# Nanobody mutations against an EfeO-type cupredoxin-like domain

The target is an EfeO-type cupredoxin-like domain-containing protein from Methanoculleus.

Target sequence: MTPEAARAAERATVAIAAENFGFSTEAITVPAGAEVTIEFDNRDDGVPHNVAVYTDSSAAEAIFVGEIVTGPTRTTYIFTAPETPGNYFFRCDVHPSMHGAFIVA

Starting nanobody, numbered sequentially rather than by an antibody scheme: EVQLQESGGGLVQAGGSLRLSCAASGSIASAHFMGWYRQAPGKQREVVAVILSDGGTSYVDSVKGRFTISRDNAKNTVYLQMNSLKPEDTAVYYCNVFFRPPPARGEWGKGTLVTVSS

Backbone model:
Amino acid sequence: MTPEAARAAERATVAIAAENFGFSTEAITVPAGAEVTIEFDNRDDGVPHNVAVYTDSSAAEAIFVGEIVTGPTRTTYIFTAPETPGNYFFRCDVHPSMHGAFIVA
Amino acid sequence: EVQLQESGGGLVQAGGSLRLSCAASGSIASAHFMGWYRQAPGKQREVVAVILSDGGTSYVDSVKGRFTISRDNAKNTVYLQMNSLKPEDTAVYYCNVFFRPPPARGEWGKGTLVTVSS
């Protein structure tokens, strides 16, 4: 590991909840290449949800797939955001209609 | 790539039962989750039942106590036992199997029609 790689990491913490089969936000914005922490609060009792991030709405190419948790449960996801700025896609894999924009700036 | 084929739909009177099957063309043992979804005319597709990799199950409230999801990994098949059927259960039922990375991939069946007459 070079000193430059060790020094450059940006961090982003994002809170998102699932309730009544909806996410608390329609958009997540993070810096390019950041270490992203998603604090996920599944408030739907007895319902499995996750947060997964894909390159686009086809969900053909995953950036990150969070573990599924059955509510009520809080969990933490950690992953590295894409280096390329752009509009990406997040959703619940169990409920594909629950989705939003994952914006890398 | 795994392909899914549903069967077991049909016309049934209220109070009746049906058993849906979803046959996979390959192994489902590594699936992250499997589920049954339904879509009534003019409505969005909704989750009915899900079975997780650890065997945990979850049901939409309207079917709790009436429907049971199960799987048979040796036969690569997911089932939905539907008892005490109501006209409100009328819909096209779809099977979904979602695989863990690499690659993350969800597969859908073509659907099977269930019609519950009063």
């Amino acid at each position: 590991m070079t000193p430059e790689a060790a020094r450059a990491a940006e961090r982003a913490t994002v809170a998102i909840a699932a309730e009544n089969f909806g996410f608390s936000t329609e958009a997540i914005t993070v810096p390019a290449g950041a270490e992203v922490t998603i604090e996920f609060d599944n408030r739907d009792d007895g319902v499995p949800h996750n947060v997964a991030v894909y390159t686009d709405s086809s969900a053909a190419e995953a950036i990150f797939v969070g573990e599924i948790v059955t509510g009520p449960t809080r969990t933490t996801y950690i992953f590295t955001a894409p280096e390329t700025p752009g509009n990406y896609f997040f959703r619940c894999d169990v409920h594909p209609s629950m989705h939003g924009a994952f914006i890398v700036a | 790539e795994v392909q899914l084929q549903e069967s077991g739909g049909g016309l049934v009177q209220a109070g009746g039962s049906l058993r849906l099957s979803c046959a996979a063309s390959g192994s489902i043992a590594s699936a992250h989750f499997m589920g049954w979804y339904r879509q009534a005319p003019g409505k969005q597709r909704e989750v009915v039942a899900v079975i997780l990799s650890d065997g945990g199950t979850s049901y939409v409230d309207s079917v709790k106590g009436r429907f049971t999801i199960s799987r048979d990994n040796a036969k690569n098949t997911v089932y939905l036992q539907m008892n005490s059927l109501k006209p409100e259960d009328t819909a096209v039922y779809y099977c979904n199997v979602f695989f863990r990375p690499p690659p993350a991939r969800g597969e859908w069946g073509k659907g099977t029609l269930v019609t519950v007459s009063s």

All structures and effects on binding here come from a prediction model, and none is measured.

## L52W

L52W is predicted to bind much worse than the template, meaning the best design so far, here the starting nanobody. Binder L52 sits in CDR2 and rests against P48 on a target strand and I68 on a target loop. With tryptophan there, the model cannot place the nanobody reliably. The indole ring may be too bulky for a space that leucine fits.

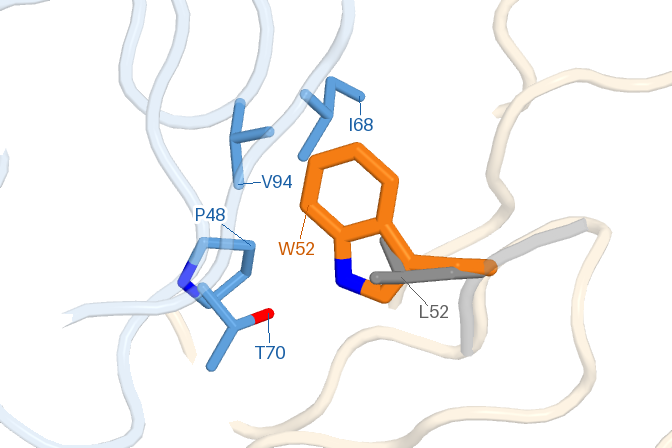
L52W overlaid on the template's pose near target P48, I68, T70 and V94, with the old side chain gray, the new one orange and target residues blue. Throughout, dashed lines are the polar contacts of just the one model drawn; the discussion ignores those that don't recur across predictions.

## L52N and S58N

For L52N with S58N, the prediction is a large loss. Binder S58, also in CDR2, hydrogen-bonds to the backbone of target G46 and touches P48, and the double mutant has no dependable binding mode. Asparagine at 52 puts a polar amide beside nonpolar target side chains, a plausible cost, but this mutant cannot separate the two mutations.

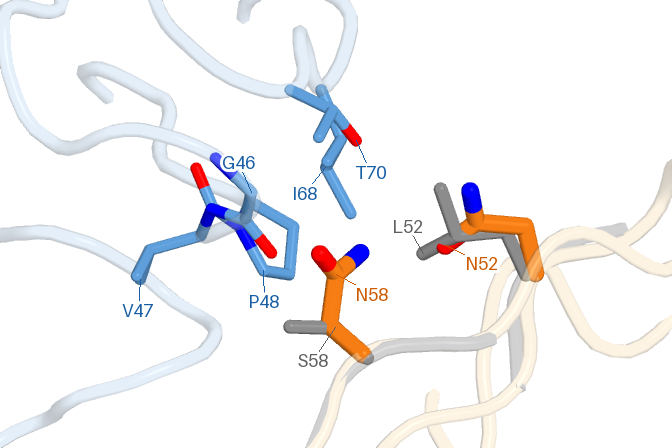
L52N and S58N overlaid on the template's pose, with target G46, V47, P48, I68 and T70.

## F33Y and S58G

Against the template, the F33Y and S58G mutant loses heavily on predicted affinity. Binder F33, in CDR1, lies against the target loop residues I68, D93 and V94. Tyrosine adds a hydroxyl to that ring, while glycine removes the hydroxyl at 58. Either could contribute, and the modelled complex is too uncertain to show new contacts.

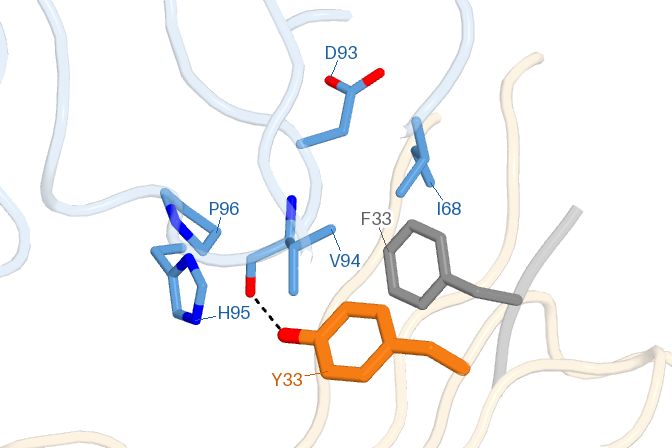
F33Y with target I68, D93, V94, H95 and P96.

## F33S

With F33S, the nanobody is expected to grip the target far less well. Serine is small and polar and could cover little of the surface that the phenyl ring spans across target I68, D93 and V94. No trustworthy pose emerges, which suggests that the ring is an anchor of the interface.

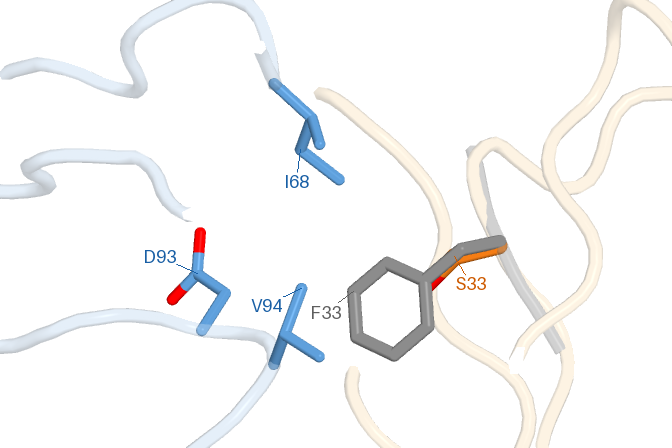
F33S overlaid on the template's pose, with target I68, D93 and V94.

## S58N and F98T

Per the model, binding falls sharply after S58N and F98T. Binder F98, in CDR3, leans on target D93, and threonine offers much less surface than its ring. Asparagine meanwhile enlarges the side chain next to target G46 and P48. The model settles on no clear arrangement, and the loss cannot be assigned to either mutation. The starting nanobody remains the template.

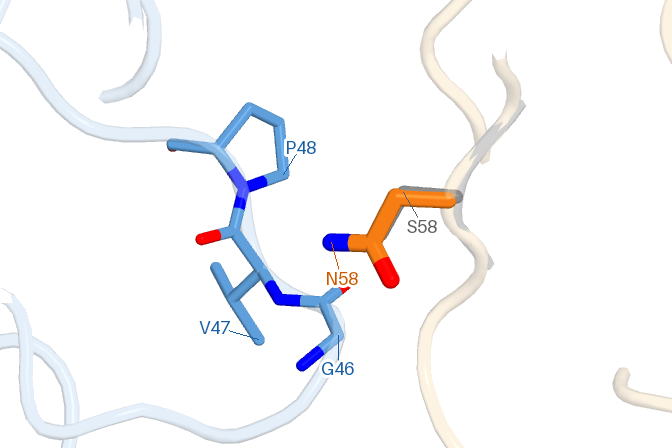
S58N overlaid on the template's pose, with target G46, V47 and P48.

## P101G

P101G is predicted to bind better than the template. Binder P101, in CDR3, touches target V65, whereas the glycine makes no lasting contact. The gain appears next door: binder R100, already in a salt bridge with target E67, now hydrogen-bonds to the backbone of V65 and lies against both V65 and E67.

Proline restricts the backbone and glycine frees it, so the loop probably relaxes enough for the arginine to settle onto the target. P101G is carried forward.

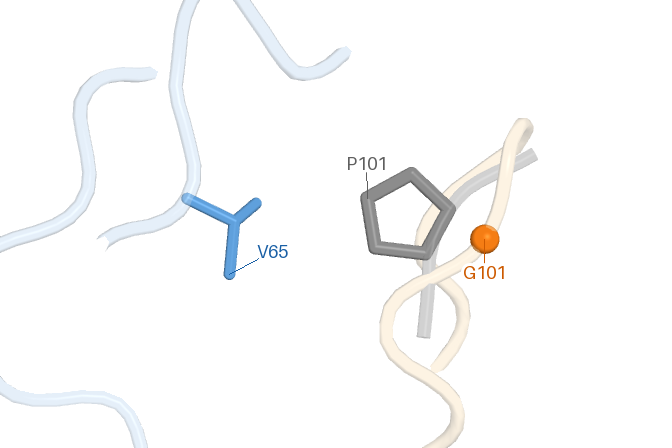
P101G with target V65.

## S58N

For S58N on the P101G template, the computed result is weaker binding. Like serine, asparagine hydrogen-bonds to the backbone of target G46 and touches P48. The contacts therefore do not explain the loss, though the longer side chain may make that bond with poorer geometry. Serine stays.

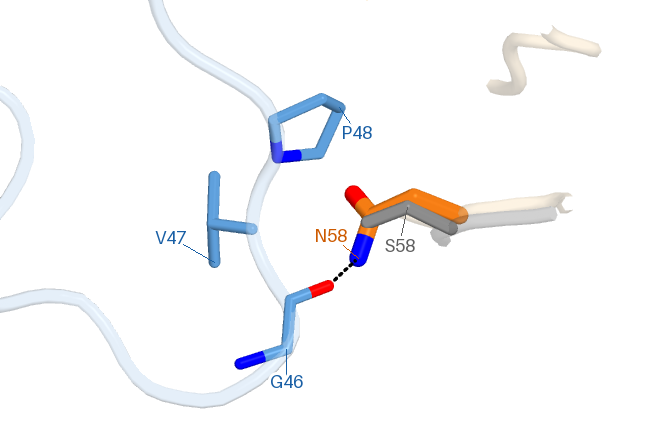
S58N with target G46, V47 and P48.

## H32Y

Against the template, H32Y wins on predicted affinity. Binder H32, in CDR1, rests on target I68. Tyrosine keeps that contact and adds a hydrogen bond to the I68 backbone, plausibly because its longer, hydroxyl-tipped ring reaches further.

Binder R100 loses both its salt bridge and its packing with target E67, so that charge pair appears dispensable here. The template now carries H32Y and P101G.

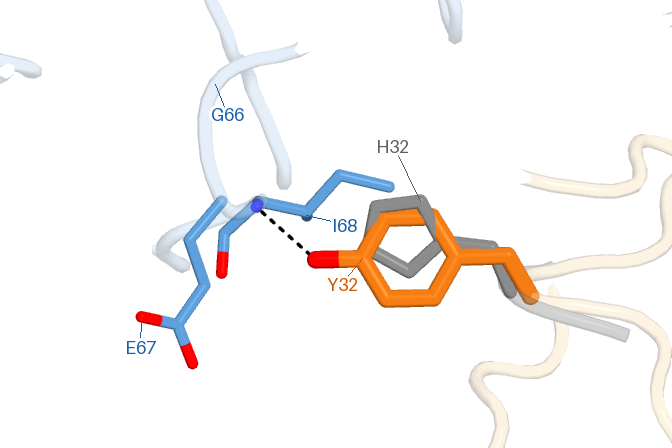
H32Y with target G66, E67 and I68.

## F33I and A104W

With F33I and A104W, the modelled grip on the target is much weaker. Isoleucine at 33 still reaches target I68, D93 and V94. In CDR3, binder A104 only grazes target A60, A62 and V65, while tryptophan presses against these and Y54 and forms a main-chain hydrogen bond with A60.

Elsewhere, binder Y32 gains contact with target D93, binder Y37 with target P96, and binder V47 with target F21. However, Y32 loses its hydrogen bond to target I68, and binder R100 loses its hold on target V65. The nanobody seems to shift, giving up well-placed backbone bonds for extra surface. Which mutation drives this is unresolved, and neither is kept.

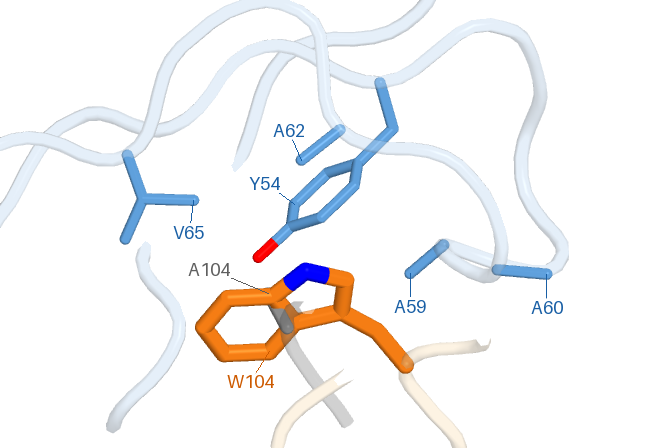
A104W with target Y54, A59, A60, A62 and V65.

## A104L

The model has binding dropping steeply after A104L. Alanine sits just within reach of target A60, A62 and V65, but leucine leaves the nanobody without a reliable placement. Its side chain may project too far and displace CDR3, although there are no dependable contacts to confirm this.

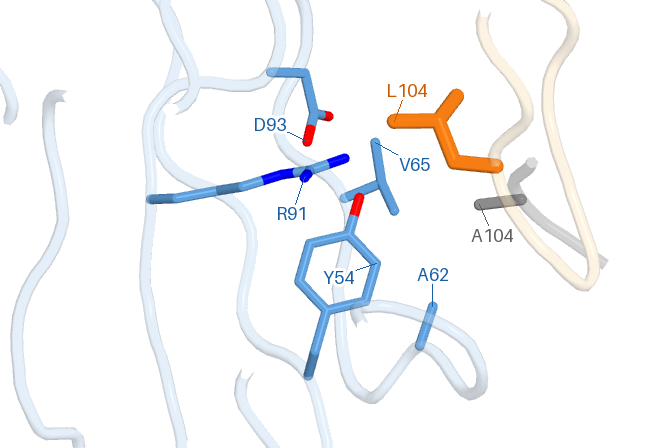
A104L with target Y54, A62, V65, R91 and D93.

## S58N with Y32 in the template

On the template containing Y32 and G101, S58N is predicted to be much worse. Asparagine again keeps the hydrogen bond to the target G46 backbone and the contact with P48, so the contacts give no reason for the drop. The mutation is unfavorable in both backgrounds where it appears alone, and more so in this one.

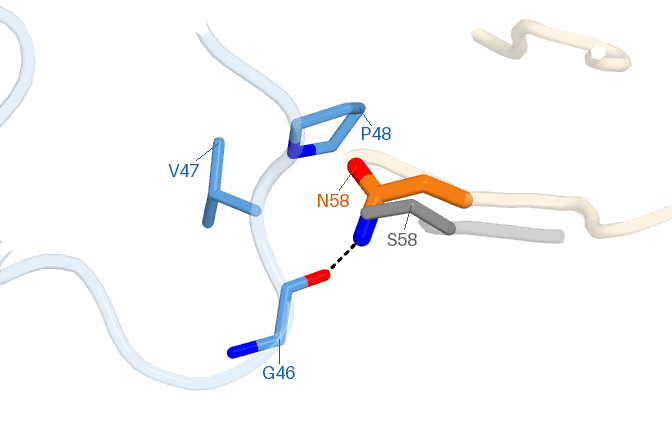
S58N with target G46, V47 and P48.

## S58Y and R100V

For S58Y with R100V, the forecast is far weaker binding. Tyrosine at 58 lies against target V47 and P48 but lacks serine's bond to the G46 backbone. Valine at 100 keeps no consistent contact, whereas arginine touches target V65 and bonds to its backbone. Each mutation removes a hydrogen bond to a target strand, and their shares of the loss are unknown.

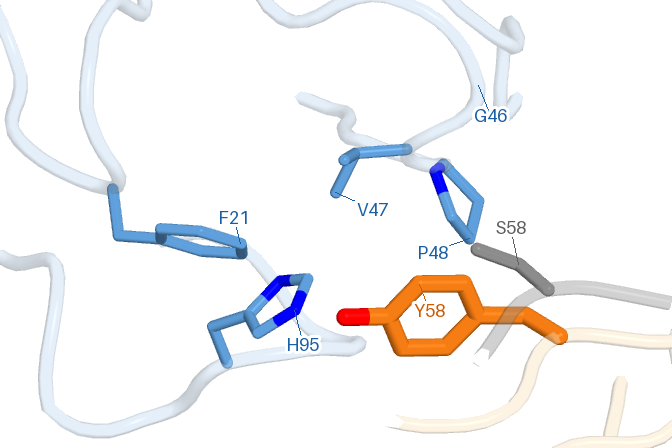
S58Y with target F21, G46, V47, P48 and H95.

## S58L

Against the template, S58L loses by a wide margin on computed affinity. Leucine touches target V47 and P48, but its side chain cannot hydrogen-bond to G46. Binder R100 also stops packing against target V65. Added nonpolar contact at 58 appears to be a poor substitute for a small, closely fitting hydroxyl.

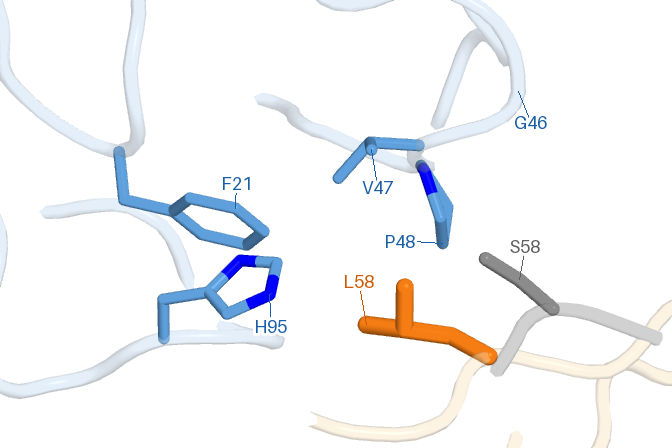
S58L with target F21, G46, V47, P48 and H95.

## S58P

With S58P, the nanobody is predicted to hold the target much more weakly. Proline keeps the contact with target P48 but loses the bond to G46, and binder L52 comes away from target I68. Proline has neither a hydroxyl nor a backbone NH, and its ring may distort this part of CDR2. Taken with the other mutants at 58, this suggests that both small size and hydrogen bonding matter.

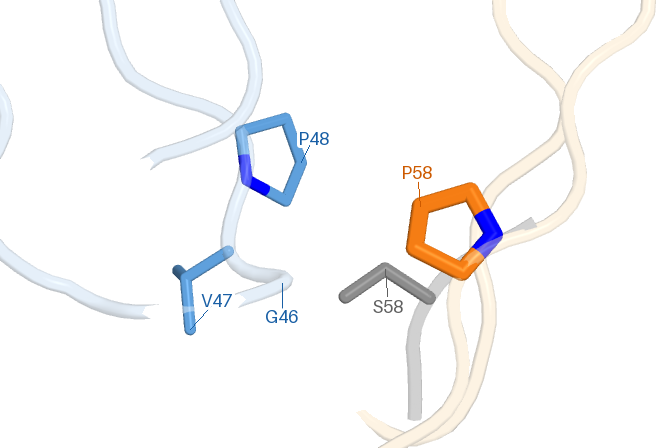
S58P with target G46, V47 and P48.

## F33L

Modelled binding moves sharply downward after F33L. Leucine is nonpolar like phenylalanine, yet the model finds no convincing complex. Since serine also fares badly, the surface formed by target I68, D93 and V94 seems to need the breadth and flat shape of a phenyl ring as well as its hydrophobicity.

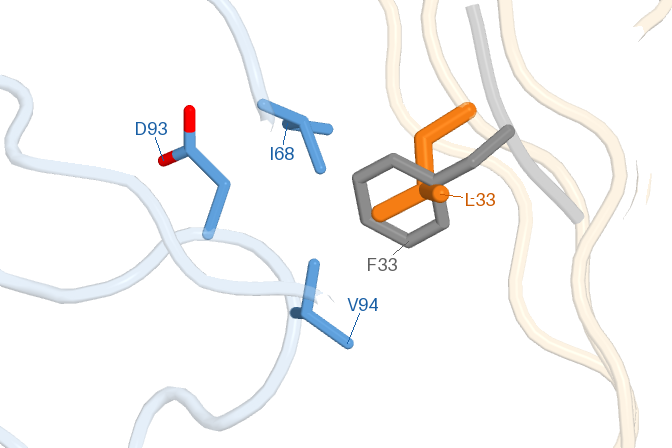
F33L with target I68, D93 and V94.

## R100T

R100T is computed to bind much worse than the template. Arginine lies along target V65 and hydrogen-bonds to its backbone, while threonine makes no persistent contact. This single mutation shows that R100 matters even without its salt bridge to target E67. The likely reason is reach, which threonine and valine both lack.

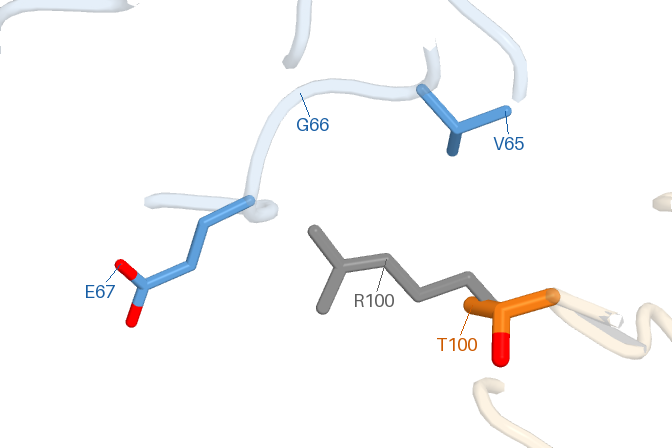
R100T with target V65, G66 and E67.

## A104V and G106D

For A104V with G106D, the prediction is improved binding. Valine at 104 turns alanine's glancing contacts into packing against target Y54 and A62. Binder G106, also in CDR3, has no stable contact, whereas aspartate forms a salt bridge with R91 on a target strand.

Valine plausibly adds nonpolar surface without the projection of leucine or tryptophan, and the carboxylate complements the arginine's positive charge. Neither mutation is tested alone, so the gain belongs to the pair. Both join H32Y and P101G in the template.

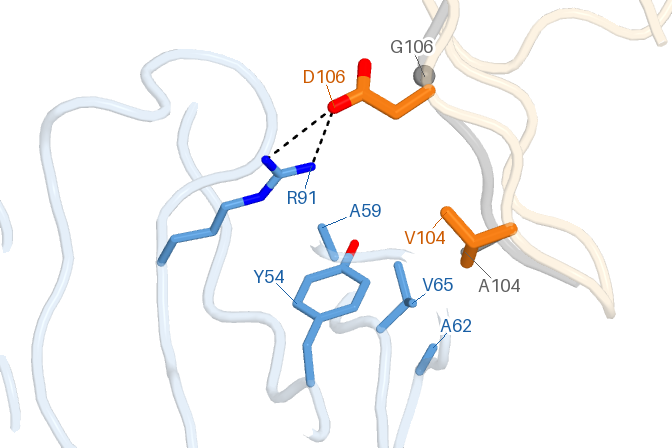
A104V and G106D with target Y54, A59, A62, V65 and R91.

## L52G

Against the updated template, L52G loses badly on expected affinity. Glycine has no side chain to bridge target P48 and I68, and the position no longer engages the target. With tryptophan also strongly disfavored, this site appears to call for a medium-sized nonpolar residue.

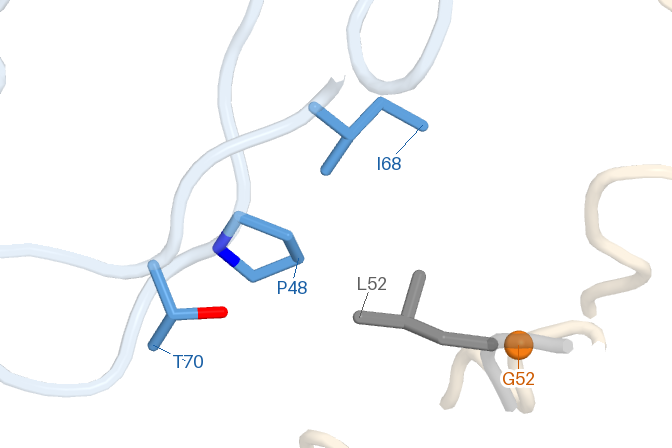
L52G with target P48, I68 and T70.

## L52W and F98W

With L52W and F98W, the predicted grip is far poorer. Both mutations enlarge a contacting side chain, binder L52 against target P48 and I68 and binder F98 against target D93, and the model cannot dock the mutant with any certainty. L52W alone causes a large loss in the starting nanobody and may suffice here, so little can be inferred about F98W. Neither is kept.

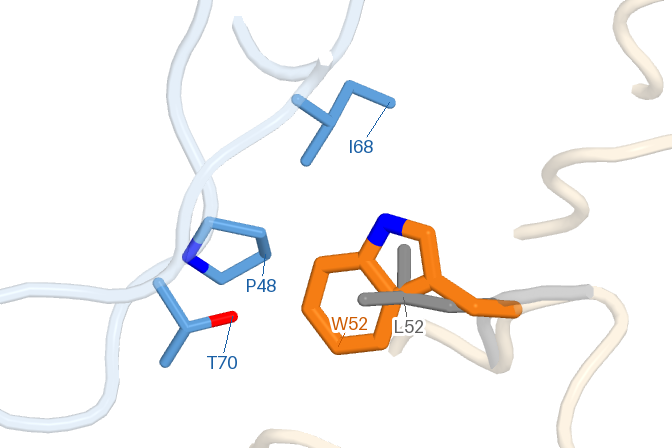
L52W overlaid on the template's pose, with target P48, I68 and T70.

## The resulting design

The best design carries H32Y, P101G, A104V and G106D. It is predicted to bind far better than the starting nanobody, and the model is confident in its interface.

Final sequence: EVQLQESGGGLVQAGGSLRLSCAASGSIASAYFMGWYRQAPGKQREVVAVILSDGGTSYVDSVKGRFTISRDNAKNTVYLQMNSLKPEDTAVYYCNVFFRGPPVRDEWGKGTLVTVSS

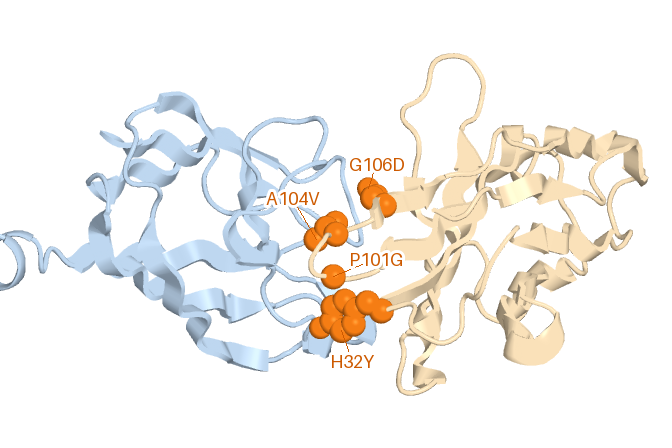
The whole final complex, with the target pale blue, the binder pale orange and the side chains that differ from the start shown as orange spheres.

## What the target wants from a binder

The predictions favor closely fitted nonpolar contacts on target P48, I68 and V94. These come from a phenyl ring at binder 33 and a medium aliphatic side chain, leucine, at 52. Binder F98 covers target D93, though it is only ever mutated alongside another residue. Binder Y37 and V50 meet target V94, and binder V47 meets target H95, but these positions are untested.

The predictions also favor hydrogen bonds to the target's backbone: a small serine at binder 58 for G46, tyrosine at 32 for I68, and a long arginine at 100 for V65, helped by a flexible glycine at 101. Binder Y37 supplies another to target V94. Further along CDR3, a compact valine at 104 against target Y54 and A62 is favored together with an aspartate at 106 facing target R91.

The changes to avoid, according to the model, are replacing the ring at binder 33 with a small or aliphatic residue, putting tryptophan or glycine at 52, shortening R100, and placing leucine or probably anything bulkier at 104. Every mutant that replaces S58 fares worse, even when asparagine keeps the hydrogen bond. Extra contact surface is not favored when it comes at the cost of the backbone hydrogen bonds.